Student: The target is the non-LEE-encoded effector NleG from Escherichia coli: MLRNRILSALPGMGGRNSLQEKISECAFTVDIEKLQCPITLEQPEKGIFVKNSDGSDVCTLFDAAAFSRLTGEDLPHPLTREPITSSMIVSQEQCIYDQAKGNFVIK

The starting nanobody, numbered sequentially, is: QVQLQESGGGLVEAGGSLRLSCLGSGLGEQFPVMGWFRQAPGKEREFVASIMWSGRFTNYADSVKGRFTISRDNAKNTVYLQMSSLKPEDTAVYYCAGINANQPKVWGQGTQVTVSS

A model of the two together, with the target as the first chain:
């Protein structure tokens, strides 16, 4: 119990809190048909777009709750196995479906 | 081209157990996520469970939580579904699926599970 409060008090410990804040900020209600999260394999009610890597323009839709659990366990991106950074988490408005690529991409 | 092959299905009494297996060459390299789905007669195919390549992150449909366990052995190129406390409503064809975000899902041919009352 005391360890949880100690971690939150450390200066410069923005990484995990920054990821969770960004997830909350960027999560959205999914109402686009036939979109599936690659880790739950279901269409999420609340979704989040995540770049496949820091330098990638390609985005993947995840279930927001499942993705939050993944980052809370300090696990890497499930498809690319790269570390997850807050800059990889993007808002719905930044992404558009690219029919030629069959993927979401950054505008 | 990876082909997935399920096995382990059969007839079992309610309350019983079965273990399904899904074999495919290069599973850990080809599919960052593997999953199990099922389809009962006259119903849509539905999600059952999924697992990341590391074996550490799993997800389950609410209807199977606490009764089914997904696992994988990448050295054997195999994904398992341990089913316990089986109910007649678990009767379905069970499908293994391999997932890579940039490609269509790869499906196995299915294995029948029938749970008698």
């Amino acid at each position: 119990m005391l360890r949880n409060r100690i971690l939150s008090a450390l200066p410069g410990m923005g990484g995990r809190n920054s990821l969770q804040e960004k997830i909350s900020e960027c999560a959205f209600t999914v109402d686009i048909e036939k979109l599936q999260c690659p880790i739950t394999l279901e269409q999420p009610e609340k979704g989040i777009f995540v770049k496949n890597s820091d330098g990638s323009d390609v985005c993947t839709l995840f279930d927001a709750a499942a993705f939050s659990r993944l980052t809370g366990e300090d696990l890497p991106h499930p498809l690319t196995r790269e570390p997850i950074t807050s800059s990889m988490i993007v808002s719905q408005e930044q992404c558009i479906y690219d029919q030629a690529k069959g993927n979401f991409v950054i505008k | 081209q990876v082909q997935l092959q399920e096995s382990g299905g059969g007839l079992v009494e309610a309350g019983g157990s079965l273990r399904l297996s899904c074999l495919g060459s290069g599973l850990g390299e080809q599919f960052p996520v593997m999953g199990w789905f099922r389809q009962a007669p006259g119903k849509e195919r539905e999600f059952v469970a999924s697992i990341m390549w590391s074996g550490r992150f799993t997800n389950y449909a609410d209807s199977v939580k606490g009764r089914f366990t997904i696992s994988r052995d990448n050295a054997k190129n195999t994904v398992y579904l341990q089913m316990s406390s089986l109910k007649p409503e678990d009767t379905a064809v069970y499908y293994c699926a391999g997932i890579n975000a940039n490609q269509p899902k790869v499906w196995g041919q299915g294995t029948q599970v029938t749970v008698s009352s």

Tutor: All structures and outcomes here are model predictions, untested by experiment.

Student: Would F57Y with A101I count as affinity-maturing?

Tutor: No, predicted affinity stays flat. In CDR2, Y57 keeps most of phenylalanine's contacts, losing target E73 but hydrogen bonding to target A66's backbone. In CDR3, I101 still meets target L79 and adds target N52. The starting design remains the running best.

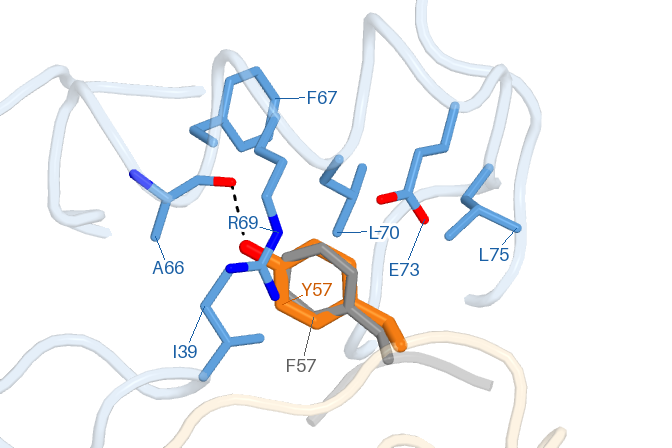
F57Y near target I39, A66, R69, L70 and L75, with the old side chain gray, the new orange and target residues blue. In every panel, a dashed line is a polar contact in that particular model; the text counts only contacts that most of the models share.

Student: Does the W53I variant hold onto the target as well as before?

Tutor: No, it is predicted to hold less well. The CDR2 tryptophan lies against target R81, and a ring may suit arginine's flat, charged end better than isoleucine does. The candidate cannot be placed reliably and is dropped.

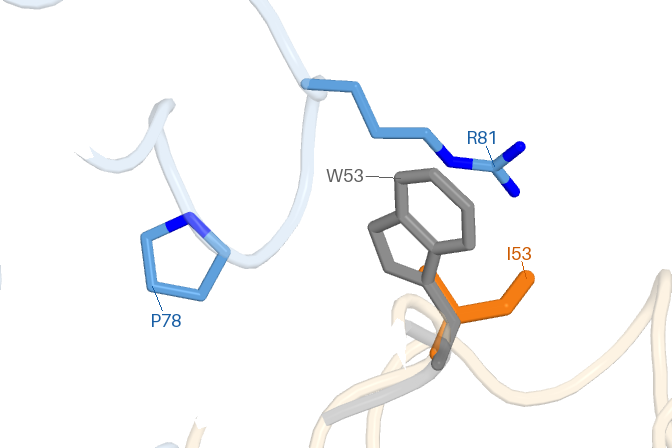
W53I near target P78 and R81.

Student: Does E29S with V33T compromise recognition?

Tutor: No, predicted recognition improves, giving a new running best. In CDR1, T33 keeps valine's contact with target L41, and its similar shape comes with a hydroxyl; it now hydrogen bonds to target P38's backbone. S29 grazes target R81, where E29 had no lasting contact. Binder W53 and N102 gain hydrogen bonds to the target backbone, while F47 loses its contacts. Neither substitution can take sole credit.

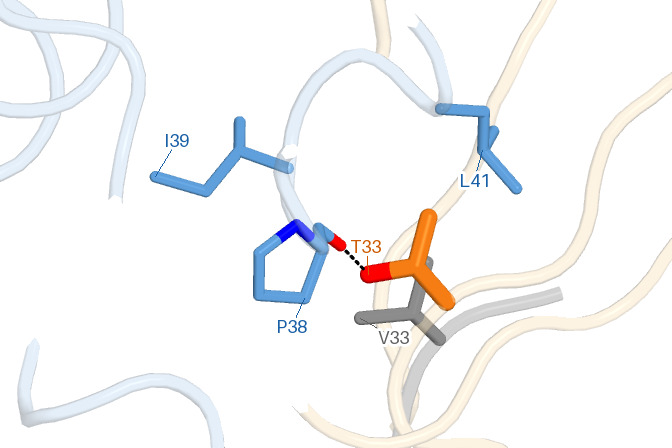
V33T near target P38, I39 and L41.

Student: How would you characterise the impact of K105R on the bound state?

Tutor: The modelled bound state is greatly destabilised, with no dependable pose. K105, in CDR3, rests against target Q36 and L41, hydrogen bonding to Q36 and to L41's backbone. Arginine keeps the charge, so its broader tip probably misfits that arrangement. Lysine stays.

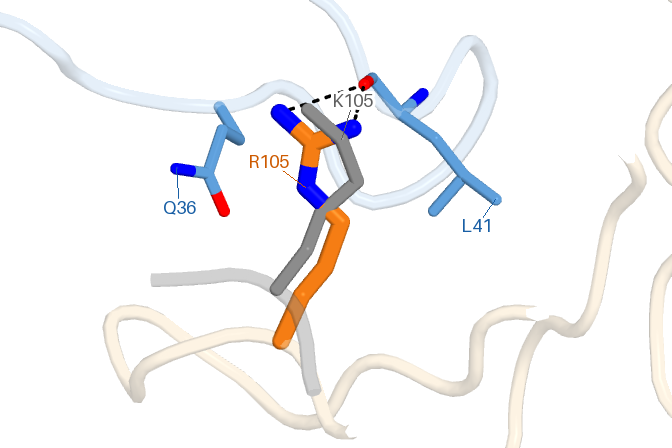
K105R near target Q36 and L41.

Student: Quick sanity check on S50N with N100Y: gain, loss, or wash?

Tutor: A large predicted loss, so both are discarded. S50 in CDR2 only brushes target I39 and L41, as N100 in CDR3 does target L79. Both replacements are larger and might crowd the interface, but without a reliable pose the cause is unclear.

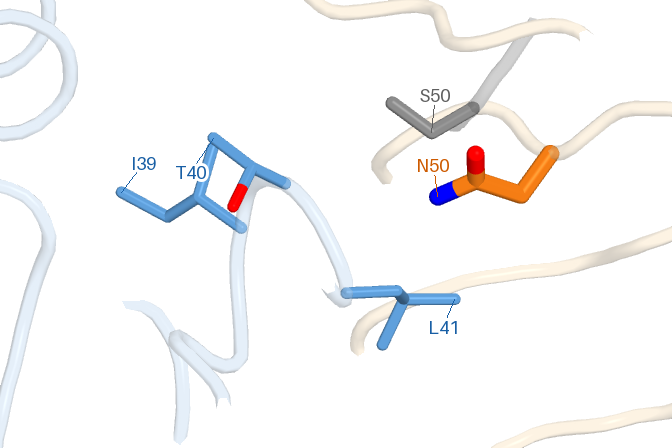
S50N near target I39, T40 and L41.

Student: Would N102W hurt how this binder sticks?

Tutor: Yes, it's predicted to hurt badly. N102, in CDR3, hydrogen bonds to the backbone of target Q36 and L61 and nestles against target L61 and F104. A bulky indole probably cannot replace that compact amide. No convincing pose emerges, and asparagine stays.

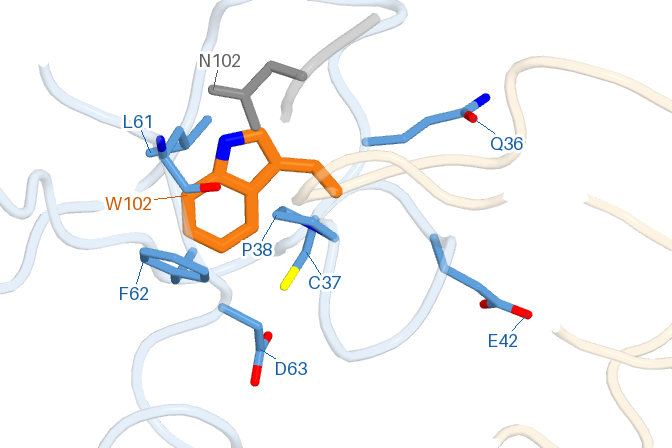
N102W laid onto the earlier design's pose, near target Q36, C37, P38 and L61.

Student: Would A101W with K105N mature affinity?

Tutor: No, predicted affinity erodes sharply. Binder A101 skims several target residues, including P38 and L79, where tryptophan might not fit. Shortening K105 presumably costs its reach to target Q36 and L41. The pose is uncertain, either could be responsible, and neither is kept.

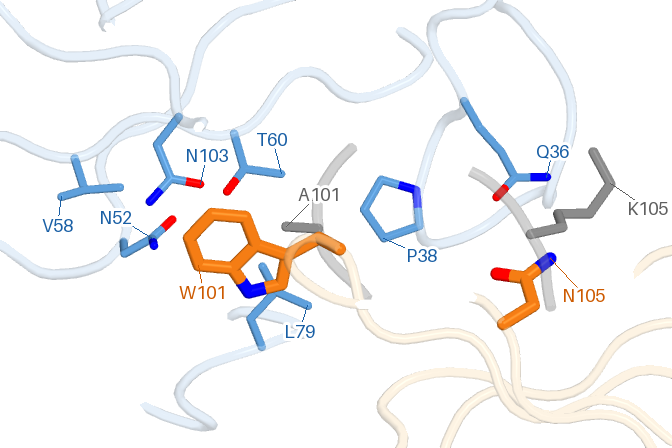
A101W and K105N, with target Q36, P38, T60, L79 and N103.

Student: Does the candidate with T33V and W53E hold on as well?

Tutor: No, its predicted hold is weaker, so it is set aside. Back at valine, binder position 33 loses its hydrogen bond to target P38 and touches I39 instead. E53 forms a salt bridge with target R81 but gives up tryptophan's contacts with P76 and P78. The pose shifts, and the charge pairing apparently cannot cover the losses.

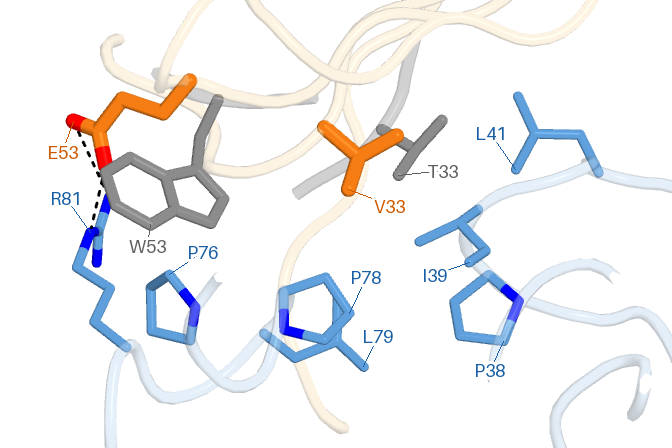
T33V and W53E, with target P38, I39, P76, P78 and R81.

Student: Does S50D with N102D compromise recognition?

Tutor: Yes, predicted recognition is severely compromised, leaving no trustworthy pose. Aspartate at binder 102 lacks the amide that can donate hydrogen bonds to target backbone carbonyls. At 50, it puts charge near the target's nonpolar I39 and L41. Either could be costly, and both are dropped.

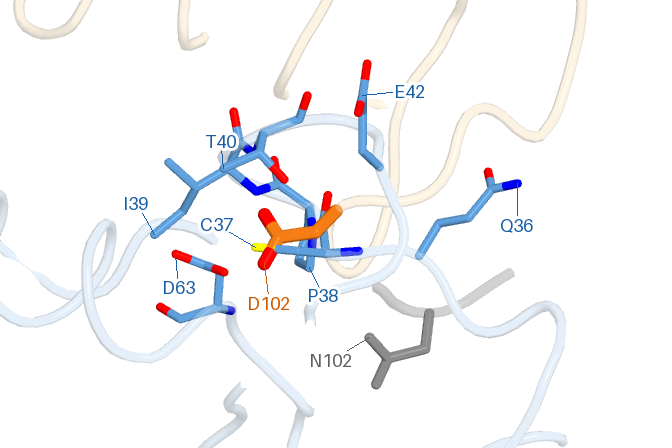
N102D laid onto the earlier design's pose, near target Q36, C37, P38 and E42.

Student: What do T33G and S50L together do to the bound state?

Tutor: They strongly destabilise it in the prediction, and the pose is unresolved. Glycine removes the binder side chain that meets target P38 and L41, while leucine adds bulk beside target I39. Neither is kept. Position 50 may have little room, though it has never changed alone.

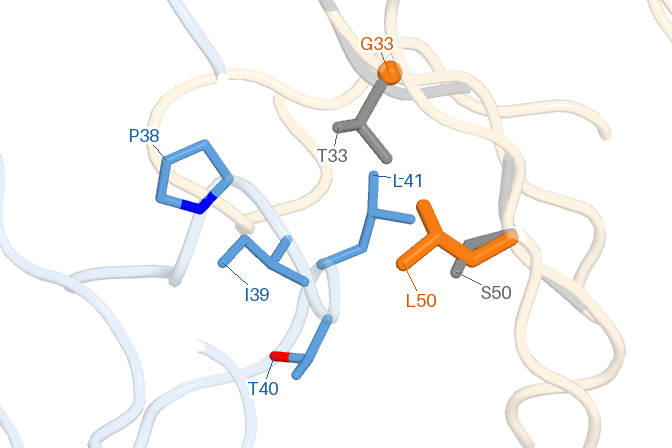
S50L and T33G laid onto the earlier design's pose, near target P38, I39, T40 and L41.

Student: P32A: gain, loss, or wash?

Tutor: A predicted wash. The CDR1 proline sits against target P78 and L79, which alanine only grazes, so that packing seems dispensable. The running best is unchanged.

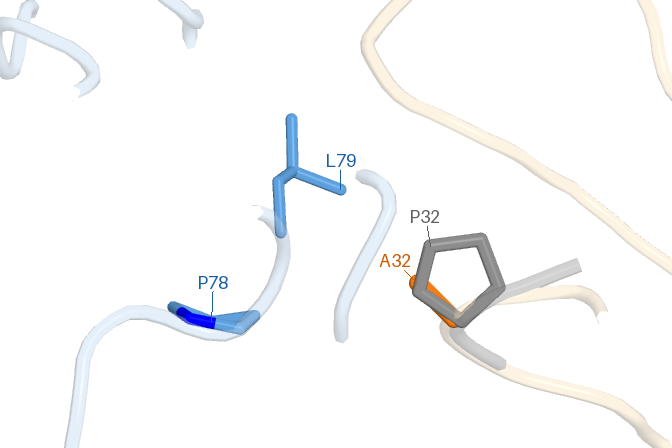
P32A near target P78 and L79.

Student: Would M52I, W53T, I99L and P104N together hurt binding?

Tutor: No, the prediction shows no real effect, and they are not carried forward. In CDR2, I52 loosens contact with target L70 and P78, and T53 has no lasting partner. In CDR3, L99 keeps target P38 and L41, while N104 loses proline's faint contact with Q36. Binder N102 loses its hydrogen bonds, but S50 gains one to target I39's backbone, perhaps compensating. In this combination, W53 is replaceable.

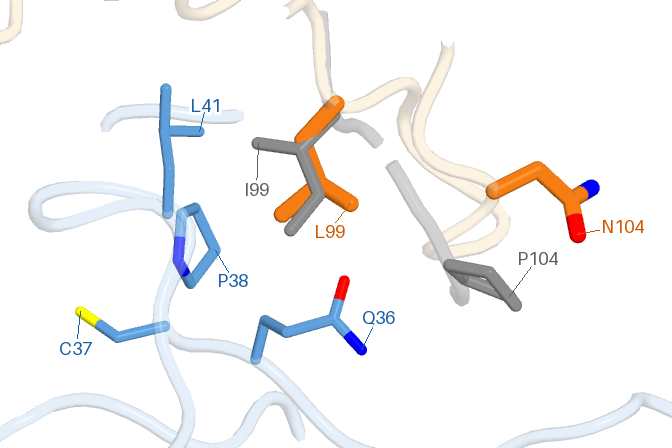
I99L and P104N, with target Q36, C37, P38 and L41.

Student: Is R56I an affinity-maturing change?

Tutor: No, computed affinity stays flat. Both side chains lean on target L75 from CDR2, suggesting that this contact needs no charge. R56 stays.

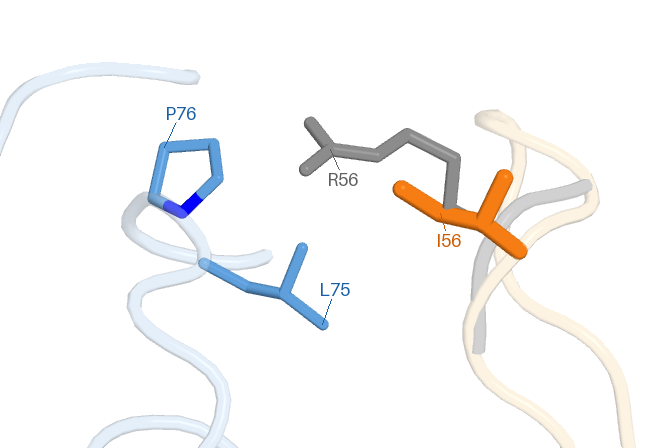
R56I near target L75 and P76.

Student: Does the M34V variant still hold on as well?

Tutor: Yes, and it is predicted to hold even better, becoming the running best. Both residues at this CDR1 position scarcely reach target L41, so direct contact doesn't explain it. Binder T33 gains a hydrogen bond to target I39's backbone and M52 loses target P78, so valine may reposition its neighbours.

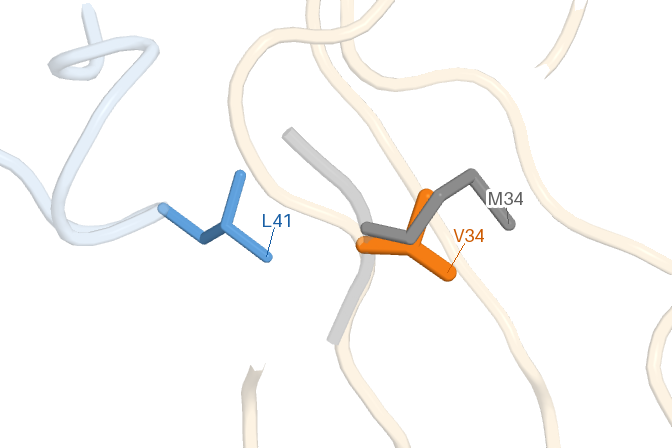
M34V near target L41.

Student: Do M52V, G55S, Q103L and P104N together compromise recognition?

Tutor: No, predicted recognition improves, and all four are kept. V52 trades target L70 for P78, and S55 reaches target L75, where glycine had no steady contact. Binder position 103 moves from brushing target K101 and G102 to brushing P38, L79 and N103, while 104 still has no partner. The pose shifts, with the hydrogen bond to target I39's backbone passing from binder T33 to S50. Better nonpolar fit may contribute, but no substitution is isolated.

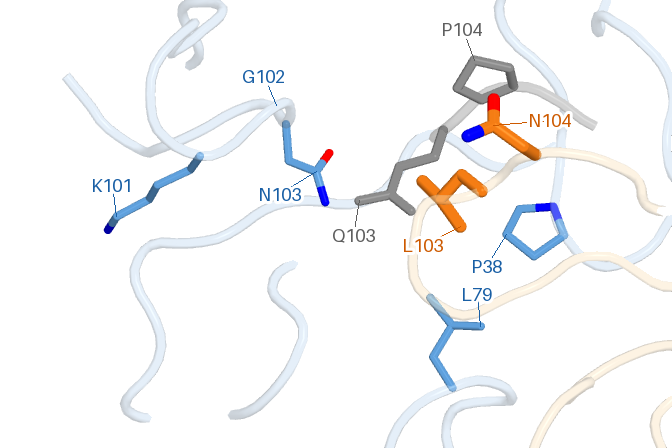
Q103L and P104N, with target P38, L79, K101, G102 and N103.

Student: How do P32A and A101Y together affect the bound state?

Tutor: The modelled bound state is stabilised, making this the running best. A32 loosens contact with target L79. Y101, replacing an alanine with no steady contact, lies against L79 and hydrogen bonds to target R81, a pairing suited to a ring bearing a hydroxyl. P32A alone was neutral earlier, which points toward tyrosine, though the background has changed.

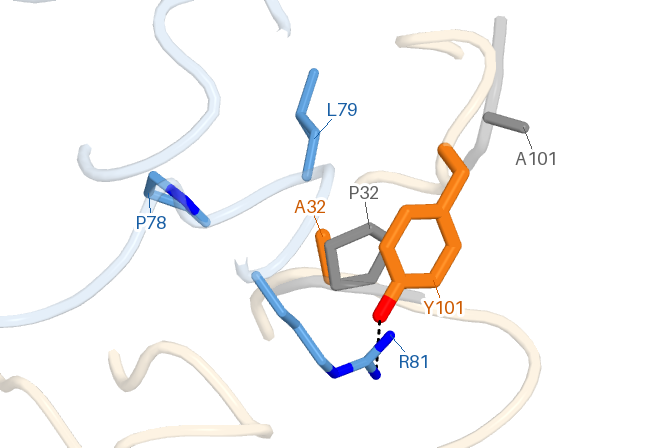
P32A and A101Y, with target P78, L79 and R81.

Student: Which design is best overall?

Tutor: That last candidate, predicted to be far better than the start and to have a well-defined interface. It carries E29S, P32A, V33T, M34V, M52V, G55S, A101Y, Q103L and P104N: QVQLQESGGGLVEAGGSLRLSCLGSGLGSQFATVGWFRQAPGKEREFVASIVWSSRFTNYADSVKGRFTISRDNAKNTVYLQMSSLKPEDTAVYYCAGINYNLNKVWGQGTQVTVSS

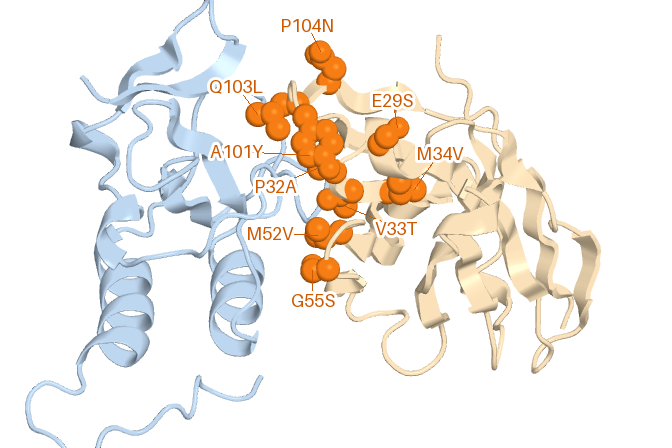
The final complex, with the target pale blue, the binder pale orange and side chains that differ from the start as orange spheres.

Student: What does this target want from a binder?

Tutor: The predictions favor nonpolar cover combined with backbone hydrogen bonds along the target loop from P38 to E42. Binder F37, F47 and I99 provide the cover, while small, hydroxyl-bearing T33 and S50 and the long K105 provide the bonds. Around the target's helical R69, L70 and E73, they favor an aromatic at binder 57, with T58 and N59 hydrogen bonding to R69. For target P78, L79 and R81, they favor nonpolar V52 and L103 alongside Y101's ring and hydroxyl.

They argue against replacing binder K105, even with arginine, against tryptophan at 102 and against isoleucine at 53. Enlarging S50, putting aspartate at 102 and removing T33's hydroxyl also look risky, although those substitutions fared poorly only in combinations.